# Shaping an antibody interface on a RelE/ParE family toxin

The target is a RelE/ParE family toxin from a type II toxin-antitoxin system of the DPANN group of archaea, and the sequence used here may be one domain of it. Its binding site combines strand and helix surfaces, with hydrophobic side chains lying among lysines and a pair of acidic residues.

Target sequence: MGVYKLIFDEVMIKQLKKIGKKTDLKNIVSKMLDKIEALGPDAGDLLDSRLKIYEMKMMHPPLRLYYKIVESKKEAYVFEYEMKTSEGKQQRTIDYIRDKMKSSES

The binder is an antibody Fv, which starts as: VH: QVQLVQSGAEVKKPGSSVKVSCKASGGSISMGNVNWVRQAPGQGLEWMGGIFTLLDKTNYAQKFQGRVTITADKSTSTAYMELSSLRSEDTAVYYCARVPGVRWYPVYGMDVWGQGTTVTVSS VL: QSVLTQPPSASGTPGQRVTISCSGSSSNIGFFWVNWYQQLPGTAPKLLIYDNNERPSGVPDRFSGSKSGTSASLAISGLQSEDEADYYCAAREGSTPQGVFGGGIKLTVL

In silico complex, binder last:
Amino acid sequence: MGVYKLIFDEVMIKQLKKIGKKTDLKNIVSKMLDKIEALGPDAGDLLDSRLKIYEMKMMHPPLRLYYKIVESKKEAYVFEYEMKTSEGKQQRTIDYIRDKMKSSES
Amino acid sequence: QVQLVQSGAEVKKPGSSVKVSCKASGGSISMGNVNWVRQAPGQGLEWMGGIFTLLDKTNYAQKFQGRVTITADKSTSTAYMELSSLRSEDTAVYYCARVPGVRWYPVYGMDVWGQGTTVTVSS
Amino acid sequence: QSVLTQPPSASGTPGQRVTISCSGSSSNIGFFWVNWYQQLPGTAPKLLIYDNNERPSGVPDRFSGSKSGTSASLAISGLQSEDEADYYCAAREGSTPQGVFGGGIKLTVL
Repeated sequence: MGVYKLIFDEVMIKQLKKIGKKTDLKNIVSKMLDKIEALGPDAGDLLDSRLKIYEMKMMHPPLRLYYKIVESKKEAYVFEYEMKTSEGKQQRTIDYIRDKMKSSES
Repeated sequence: QVQLVQSGAEVKKPGSSVKVSCKASGGSISMGNVNWVRQAPGQGLEWMGGIFTLLDKTNYAQKFQGRVTITADKSTSTAYMELSSLRSEDTAVYYCARVPGVRWYPVYGMDVWGQGTTVTVSS
Repeated sequence: QSVLTQPPSASGTPGQRVTISCSGSSSNIGFFWVNWYQQLPGTAPKLLIYDNNERPSGVPDRFSGSKSGTSASLAISGLQSEDEADYYCAAREGSTPQGVFGGGIKLTVL
């Protein structure tokens, strides 16, 4: 079991700044981040094998958190979380993250 | 460059409490993780706890659990450490130190340290 | 008794290479990253090495860190008189995070 350094995307930083009054959400997100720190790729489900993008999910509330692993540096890059309101909305979020990562690779 | 400036020295009686402040300048919201470390006269460094300021997530050393409270006020870029039920063995220099960037957990490389606050507990 | 064990003292002569050790366990150094701090008398600690072997900006490359199993080492090459100080290793202990420091080692430059 390795320890992964969490690095937050600009979107995630903005979300964390806004979360402060929502105690239940803070606790849920904190537990997800603890798990990513401890387990890295084993904390969630693989969404994109080439870009090493993973999803953590909770069903109640229907929360999804997206992150990427850079194993050579023991880093976990946390993109964002969202409430899953539809499959279409979730897919748009995932596609946006993929596009962001493909542009960074150029 | 971020600087951490701590409140001044304190003389306290046994059984009382002390609250030390730690104000960040030159990068207020980027404090990330703030740790508190103390050093008794002639002794080594001892971690007391820390706070990840974006989520107000605290972790306390087991030795101080129940006596220490660590908080942060993002509007003033200030972290606080309060130690209650003071004893003579709590006489020490108390340091705040930050982990740079948006890092999640304590005792990761603490690159900026406050100047220290001497707390003397005597009757 | 510190969770991380360091010898109480070490010495060297100017120009020499000195290695300062830190011994831990699988629940700290064996699993988590190690940091090193220098403390001159009457001053706050200064970060020398983070994440086992990384140097912050402004720390000379004659300071290097390494880790093997449950032990970590700080090496100082080209020893100088201003390197006379106390040196502390530090790490995370356990999954409920605790911060731990070694007991400190006083380095004397002869």

Binder residues carry the prefix H: for the heavy chain or L: for the light chain, and residues without a prefix belong to the target. Numbering runs sequentially along each chain and follows no antibody scheme. All structures and binding outcomes here are computed predictions, and none has been measured in an experiment.

The site includes a strand running from Lys5 to Phe8, helical positions from Ile13 to Ile19, and a helical face bearing Lys26, Ser30, Leu33, Asp34 and Glu37. Each design makes one replacement in the running best, initially the starting Fv, and is compared with it.

## CDR-L2 and CDR-H2 along the target strand

The first design makes the replacement L:D51Y in CDR-L2, where L:Asp51 forms a salt bridge with Lys5. Compared with the running best, it is predicted to reduce affinity for the target and is set aside. The variant cannot be placed reliably on the target, so the cause is uncertain, but a bulky ring may fit poorly beside the lysine.

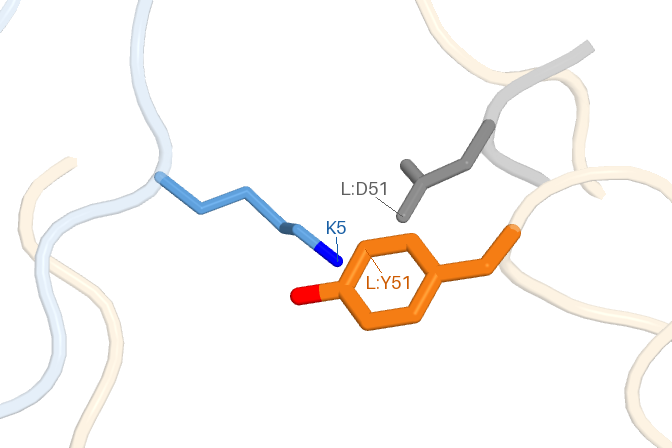
L:D51Y beside target Lys5, with the old side chain in gray, the new one in orange and the target residue in blue. In every panel, a dashed line is a polar contact in that particular model; the discussion ignores those that don't recur across predictions.

In CDR-H2, H:F52S puts a small polar side chain in place of a ring that rests against Phe8. With this replacement, the binder is expected to hold the target far more loosely, so H:Phe52 stays. No dependable binding geometry emerges. The likely reason is that serine cannot supply the broad nonpolar contact that two aromatic rings share.

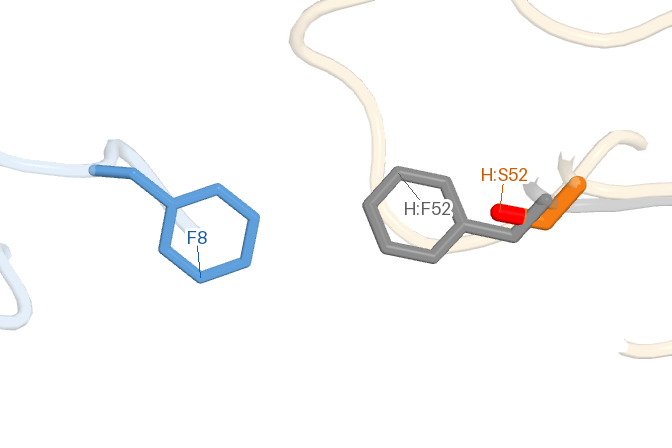
H:F52S shown with target Phe8.

L:D51W returns to the aspartate paired with Lys5 and installs the largest side chain of all. The modelled outcome is a less stable complex, and the aspartate is retained. As with tyrosine, the binder's placement is uncertain. Both rings add bulk and remove a charge, so these two designs alone cannot separate the effects.

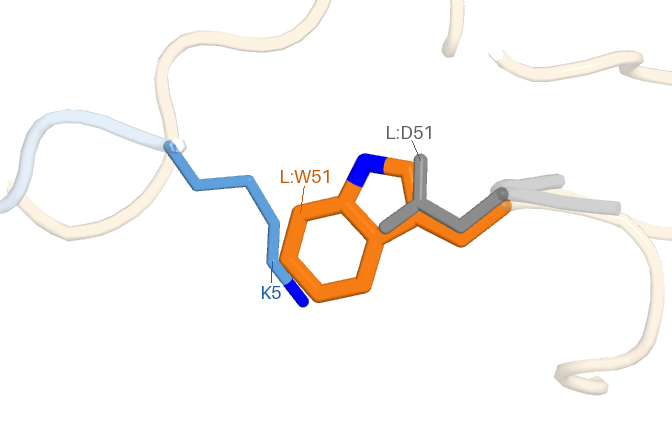
L:D51W shown with target Lys5.

## CDR-H1, CDR-L1 and the CDR-H3 loop

H:I29A shortens a CDR-H1 residue that has no consistent contact with the target. Swap it in and the design is predicted to bind much like the running best, which stays unchanged. Alanine makes no lasting contact either, suggesting that binding depends little on the extra carbons of isoleucine.

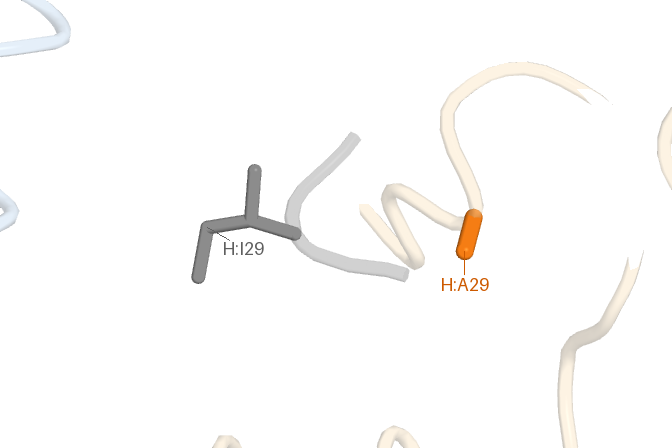
H:I29A, with the old binder superimposed on the new pose and no target residue near enough to draw.

H:W104D changes a CDR-H3 tryptophan that lies against Leu6, Ser30, Leu33 and Glu37 and hydrogen-bonds to Asp34. The predicted consequence for complex formation is a large loss, and the design is dropped. There is no trustworthy structure to inspect. Aspartate is probably too small to span strand and helix as the indole does, and it would bring negative charge toward two acidic residues.

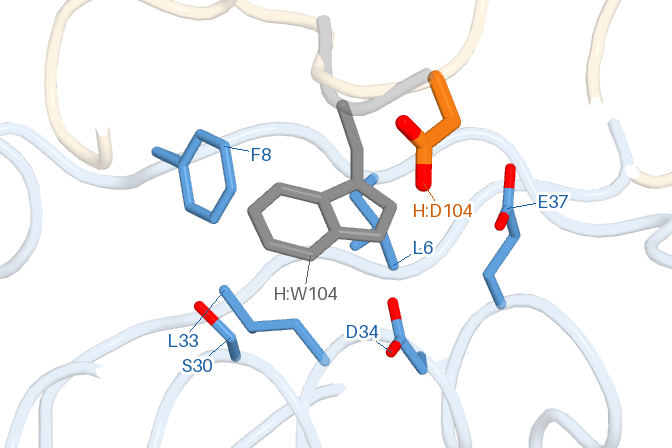
H:W104D among target Leu6, Phe8, Ser30, Leu33, Asp34 and Glu37.

In CDR-L1, L:F31R replaces a phenylalanine that leans on Met1 and Val3 at the target's N-terminus. In this variant, computed recognition of the target is better, and it becomes the running best.

L:Arg31 only grazes those two residues. Elsewhere, H:Met31 gains contact with Ile13 and Lys17, while H:Leu55 leaves Ile19 and the salt bridges from H:Asp56 to Lys26 and from H:Lys57 to Asp34 disappear. These mixed shifts do not readily explain the gain. One possibility is that a polar side chain suits this edge of the interface better than a hydrophobic ring.

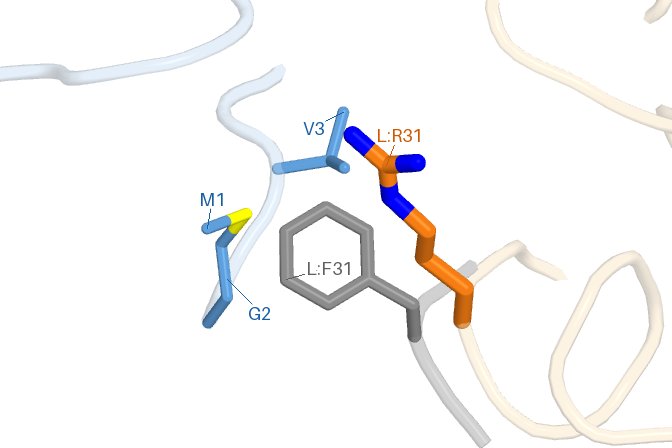
L:F31R near target Met1, Gly2 and Val3.

H:Y105R alters a CDR-H3 tyrosine that, in the running best, hydrogen-bonds to Asp34 and rests against Glu37. The replacement is predicted to enhance affinity and is carried forward with L:F31R.

H:Arg105 forms salt bridges with both acids while still lying along Glu37. H:Leu55 regains Ile19, H:Asp56 pairs with Lys26 again, and H:Met31 gives up its contacts with Ile13 and Lys17. A strongly polar side chain may suit this charged patch better than an aromatic one. Arginine is a natural partner for carboxylates, although seeing salt bridges in a model does not establish that they cause the gain.

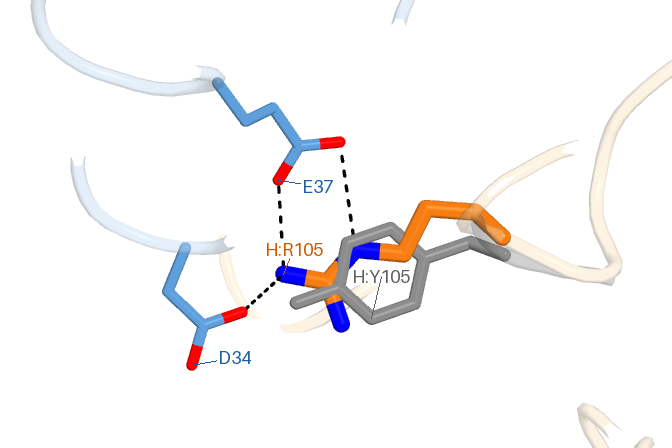
H:Y105R with target Asp34 and Glu37.

In the same loop, H:R103Y replaces an arginine that touches Lys5, holding two positive charges close together. Once this variant is adopted, the binder is expected to bind more tightly, and it becomes the new running best.

H:Tyr103 keeps the contact with Lys5 and also reaches Ile7, although the H:Asp56 salt bridge to Lys26 is lost. The gain plausibly comes from relieving repulsion while laying a ring against the nonpolar parts of the strand. Lysine has a long hydrocarbon stem, so a neutral aromatic residue can be a good neighbour for it.

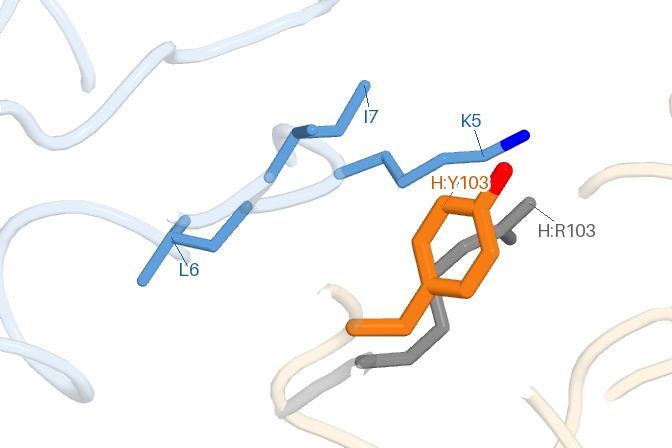
H:R103Y alongside target Lys5, Leu6 and Ile7.

H:G101H adds a side chain at a CDR-H3 glycine that only brushes Phe8. The modelled stability of the complex is essentially unchanged, so glycine stays. The histidine meets Ile13, and the H:Asp56 salt bridge to Lys26 returns. Added contacts need not bring added benefit, perhaps because burying a polar ring or restricting the backbone has a cost.

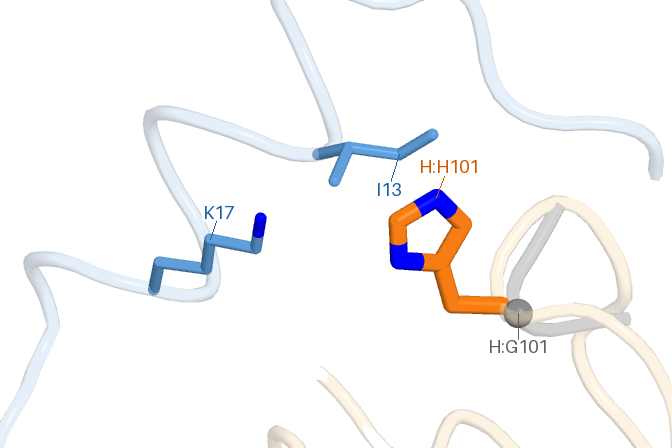
H:G101H with target Ile13 and Lys17.

H:R105P puts proline in place of the arginine that bridges Asp34 and Glu37. Swap it in and the Fv ends up a much weaker binder in the prediction, so the design is discarded. Proline has no sustained contact with the target, though H:Asp56 again pairs with Lys26. Beyond removing a polar side chain, proline constrains the backbone and lacks an amide hydrogen, which may disturb the loop right beside H:Trp104.

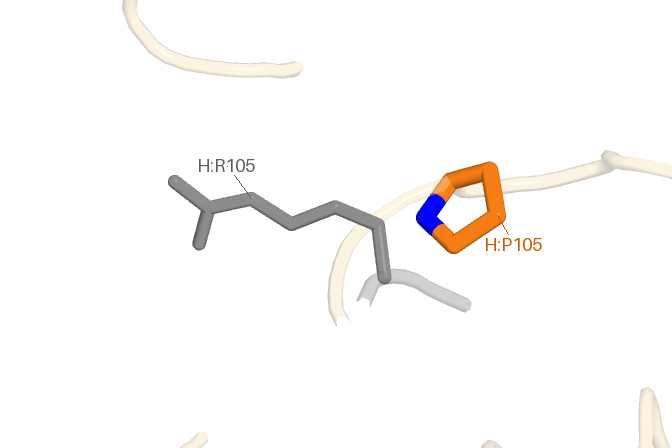
H:R105P, with the old binder overlaid on the new pose and no target residue within drawing range.

## The light-chain side of the interface

In CDR-L3, L:R92S replaces an arginine that forms its own salt bridge with Glu37. The computed effect on complex formation is negligible, and the running best keeps its arginine. Serine does not engage the target, while L:Arg31 gains a hydrogen bond between its backbone and that of Val3. Either this bond compensates, or the lost bridge matters little when H:Arg105 already pairs with Glu37.

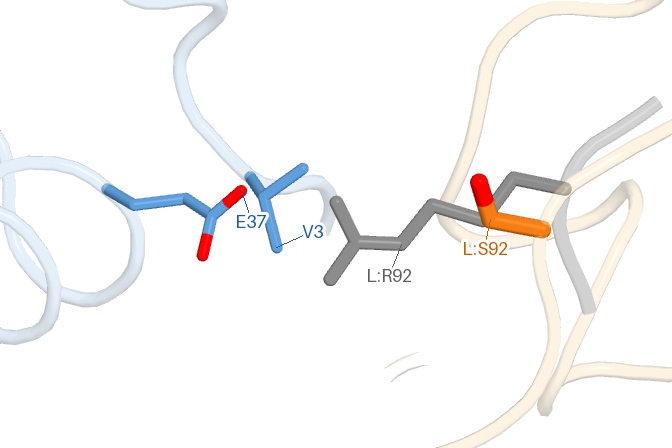
L:R92S with target Val3 and Glu37.

L:W33M exchanges a CDR-L1 tryptophan, now lying against Tyr4 and Lys5, for a slimmer, flexible side chain. Predicted recognition of the target remains about the same, and the replacement is not taken forward. Methionine makes no persistent contact, which suggests that this tryptophan contributes little despite its size. Compare H:Trp104: the same residue type can matter very differently depending on its position and on what replaces it.

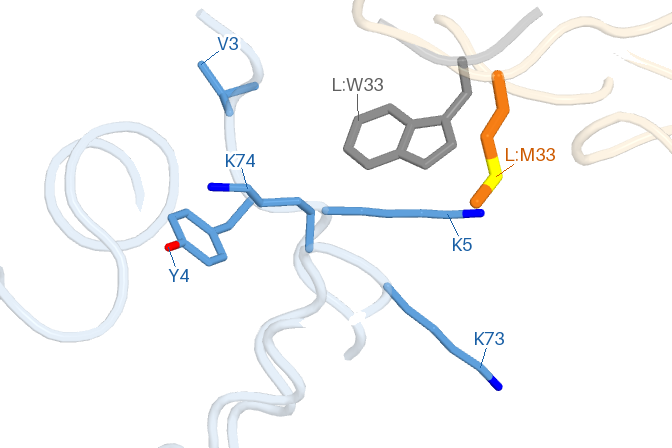
L:W33M among target Val3, Tyr4, Lys5, Lys73 and Lys74.

L:D51S places a small neutral residue where aspartate pairs with Lys5. Compared with the running best, it is predicted to preserve affinity, and L:Asp51 remains. Serine hydrogen-bonds to Lys5 in place of the salt bridge. The negative charge therefore seems dispensable, and bulk becomes the likelier problem with tyrosine and tryptophan, although those were tested in the starting Fv.

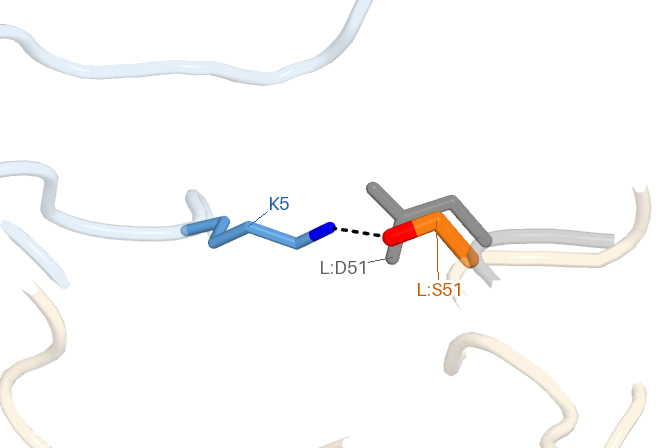
L:D51S beside target Lys5.

## Heavy-chain loops across the strand and helices

H:V102M changes a CDR-H3 valine whose backbone hydrogen-bonds to the backbone of Phe8. With methionine here, the binder is expected to bind about as before, so valine is kept. The hydrogen bond persists, and H:Asp56 regains its bridge to Lys26. A contact made through the main chain can survive a change of side chain, which probably explains the tolerance.

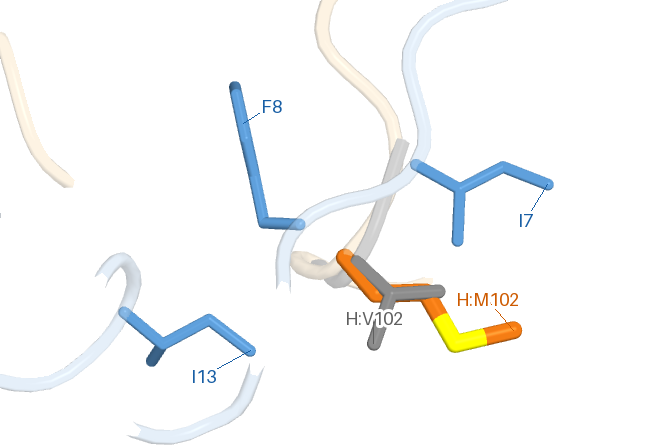
H:V102M with target Ile7, Phe8 and Ile13.

H:F52P revisits the CDR-H2 phenylalanine, which now touches both Phe8 and Leu16. The modelled outcome is a destabilized complex, and the running best stands.

Proline makes no lasting contact with the target. H:Leu54 picks up Phe8 and H:Val102 meets Ile7, but H:Trp104 loses its hydrogen bond to Asp34 and H:Arg105 no longer lies closely against Glu37. Taken with the serine result, this suggests that position H:52 needs a large hydrophobic side chain whose role its neighbours cannot fully take over.

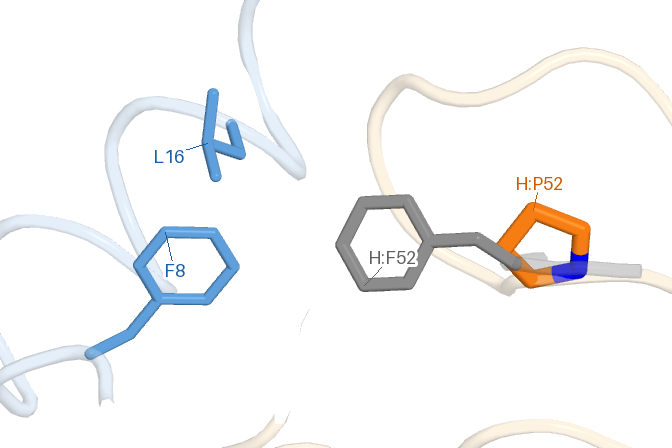
H:F52P with target Phe8 and Leu16.

Nearby, H:L55E replaces a leucine that nestles against Leu16, Ile19 and Lys26 and hydrogen-bonds to Lys26 through its backbone. Swap in glutamate and the predicted result is a weaker binder, so leucine stays.

H:Glu55 keeps both interactions with Lys26 and adds a hydrogen bond to Ser30, but it loses Leu16 and Ile19. The new polar bond apparently does not repay the lost hydrophobic contact. A nearby lysine is not enough to make a position suitable for an acid.

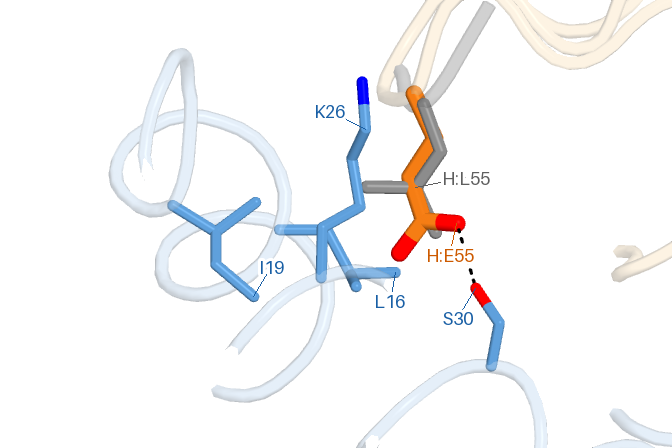
H:L55E among target Leu16, Ile19, Lys26 and Ser30.

H:R105D reverses the charge of the arginine paired with Asp34 and Glu37. The predicted consequence for complex formation is no clear difference, and arginine is retained.

H:Asp105 loses both salt bridges and sits near the like-charged Glu37. Elsewhere, H:Trp104 gains a main-chain hydrogen bond with Leu6, H:Asp56 pairs with Lys26, and H:Lys74 comes close to that same target lysine. The new bonds may offset some of the cost, but the contacts do not fully explain the result. It argues against positive charge being essential here and points toward backbone constraint as the trouble with proline.

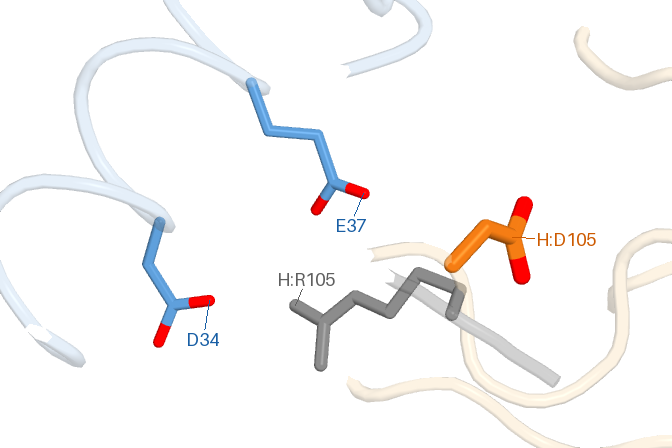
H:R105D with target Asp34 and Glu37.

## The interface as a whole

The best design overall carries L:F31R, H:Y105R and H:R103Y. It is predicted to bind far better than the starting Fv, and its interface is modelled with confidence.

Its sequence is: VH: QVQLVQSGAEVKKPGSSVKVSCKASGGSISMGNVNWVRQAPGQGLEWMGGIFTLLDKTNYAQKFQGRVTITADKSTSTAYMELSSLRSEDTAVYYCARVPGVYWRPVYGMDVWGQGTTVTVSS VL: QSVLTQPPSASGTPGQRVTISCSGSSSNIGRFWVNWYQQLPGTAPKLLIYDNNERPSGVPDRFSGSKSGTSASLAISGLQSEDEADYYCAAREGSTPQGVFGGGIKLTVL

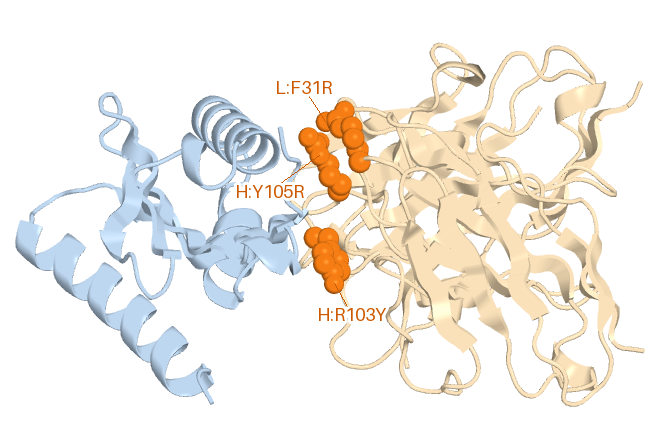
The whole final complex, with the target in pale blue, the binder in pale orange and the side chains that differ from the start as orange spheres.

The predictions favor an interface carried by hydrophobic residues of CDR-H2 and CDR-H3. H:Phe52 covers Phe8 and Leu16, H:Leu55 reaches Leu16 and Ile19, and H:Trp104 spans Leu6, Phe8, Ser30 and Leu33 while hydrogen-bonding to Asp34. Every replacement tried at these positions lowers predicted binding, so large nonpolar side chains are preferred there.

Around this core, the predictions favor a neutral aromatic residue at H:103 against Lys5 and Ile7, and arginine over phenylalanine at L:31. At H:105 they favor arginine over tyrosine, with aspartate doing about as well as arginine, so polarity may count for more than the sign of the charge. L:51 suits a small polar partner for Lys5. Positions H:29, H:101, H:102, L:33 and L:92 each tolerate the one replacement tried, without a gain.

The changes to avoid, by these predictions, are shrinking the core aromatics, putting acids at H:55 or H:104, placing a positive charge at H:103 beside Lys5, crowding L:51 with a ring, and introducing proline at H:52 or H:105.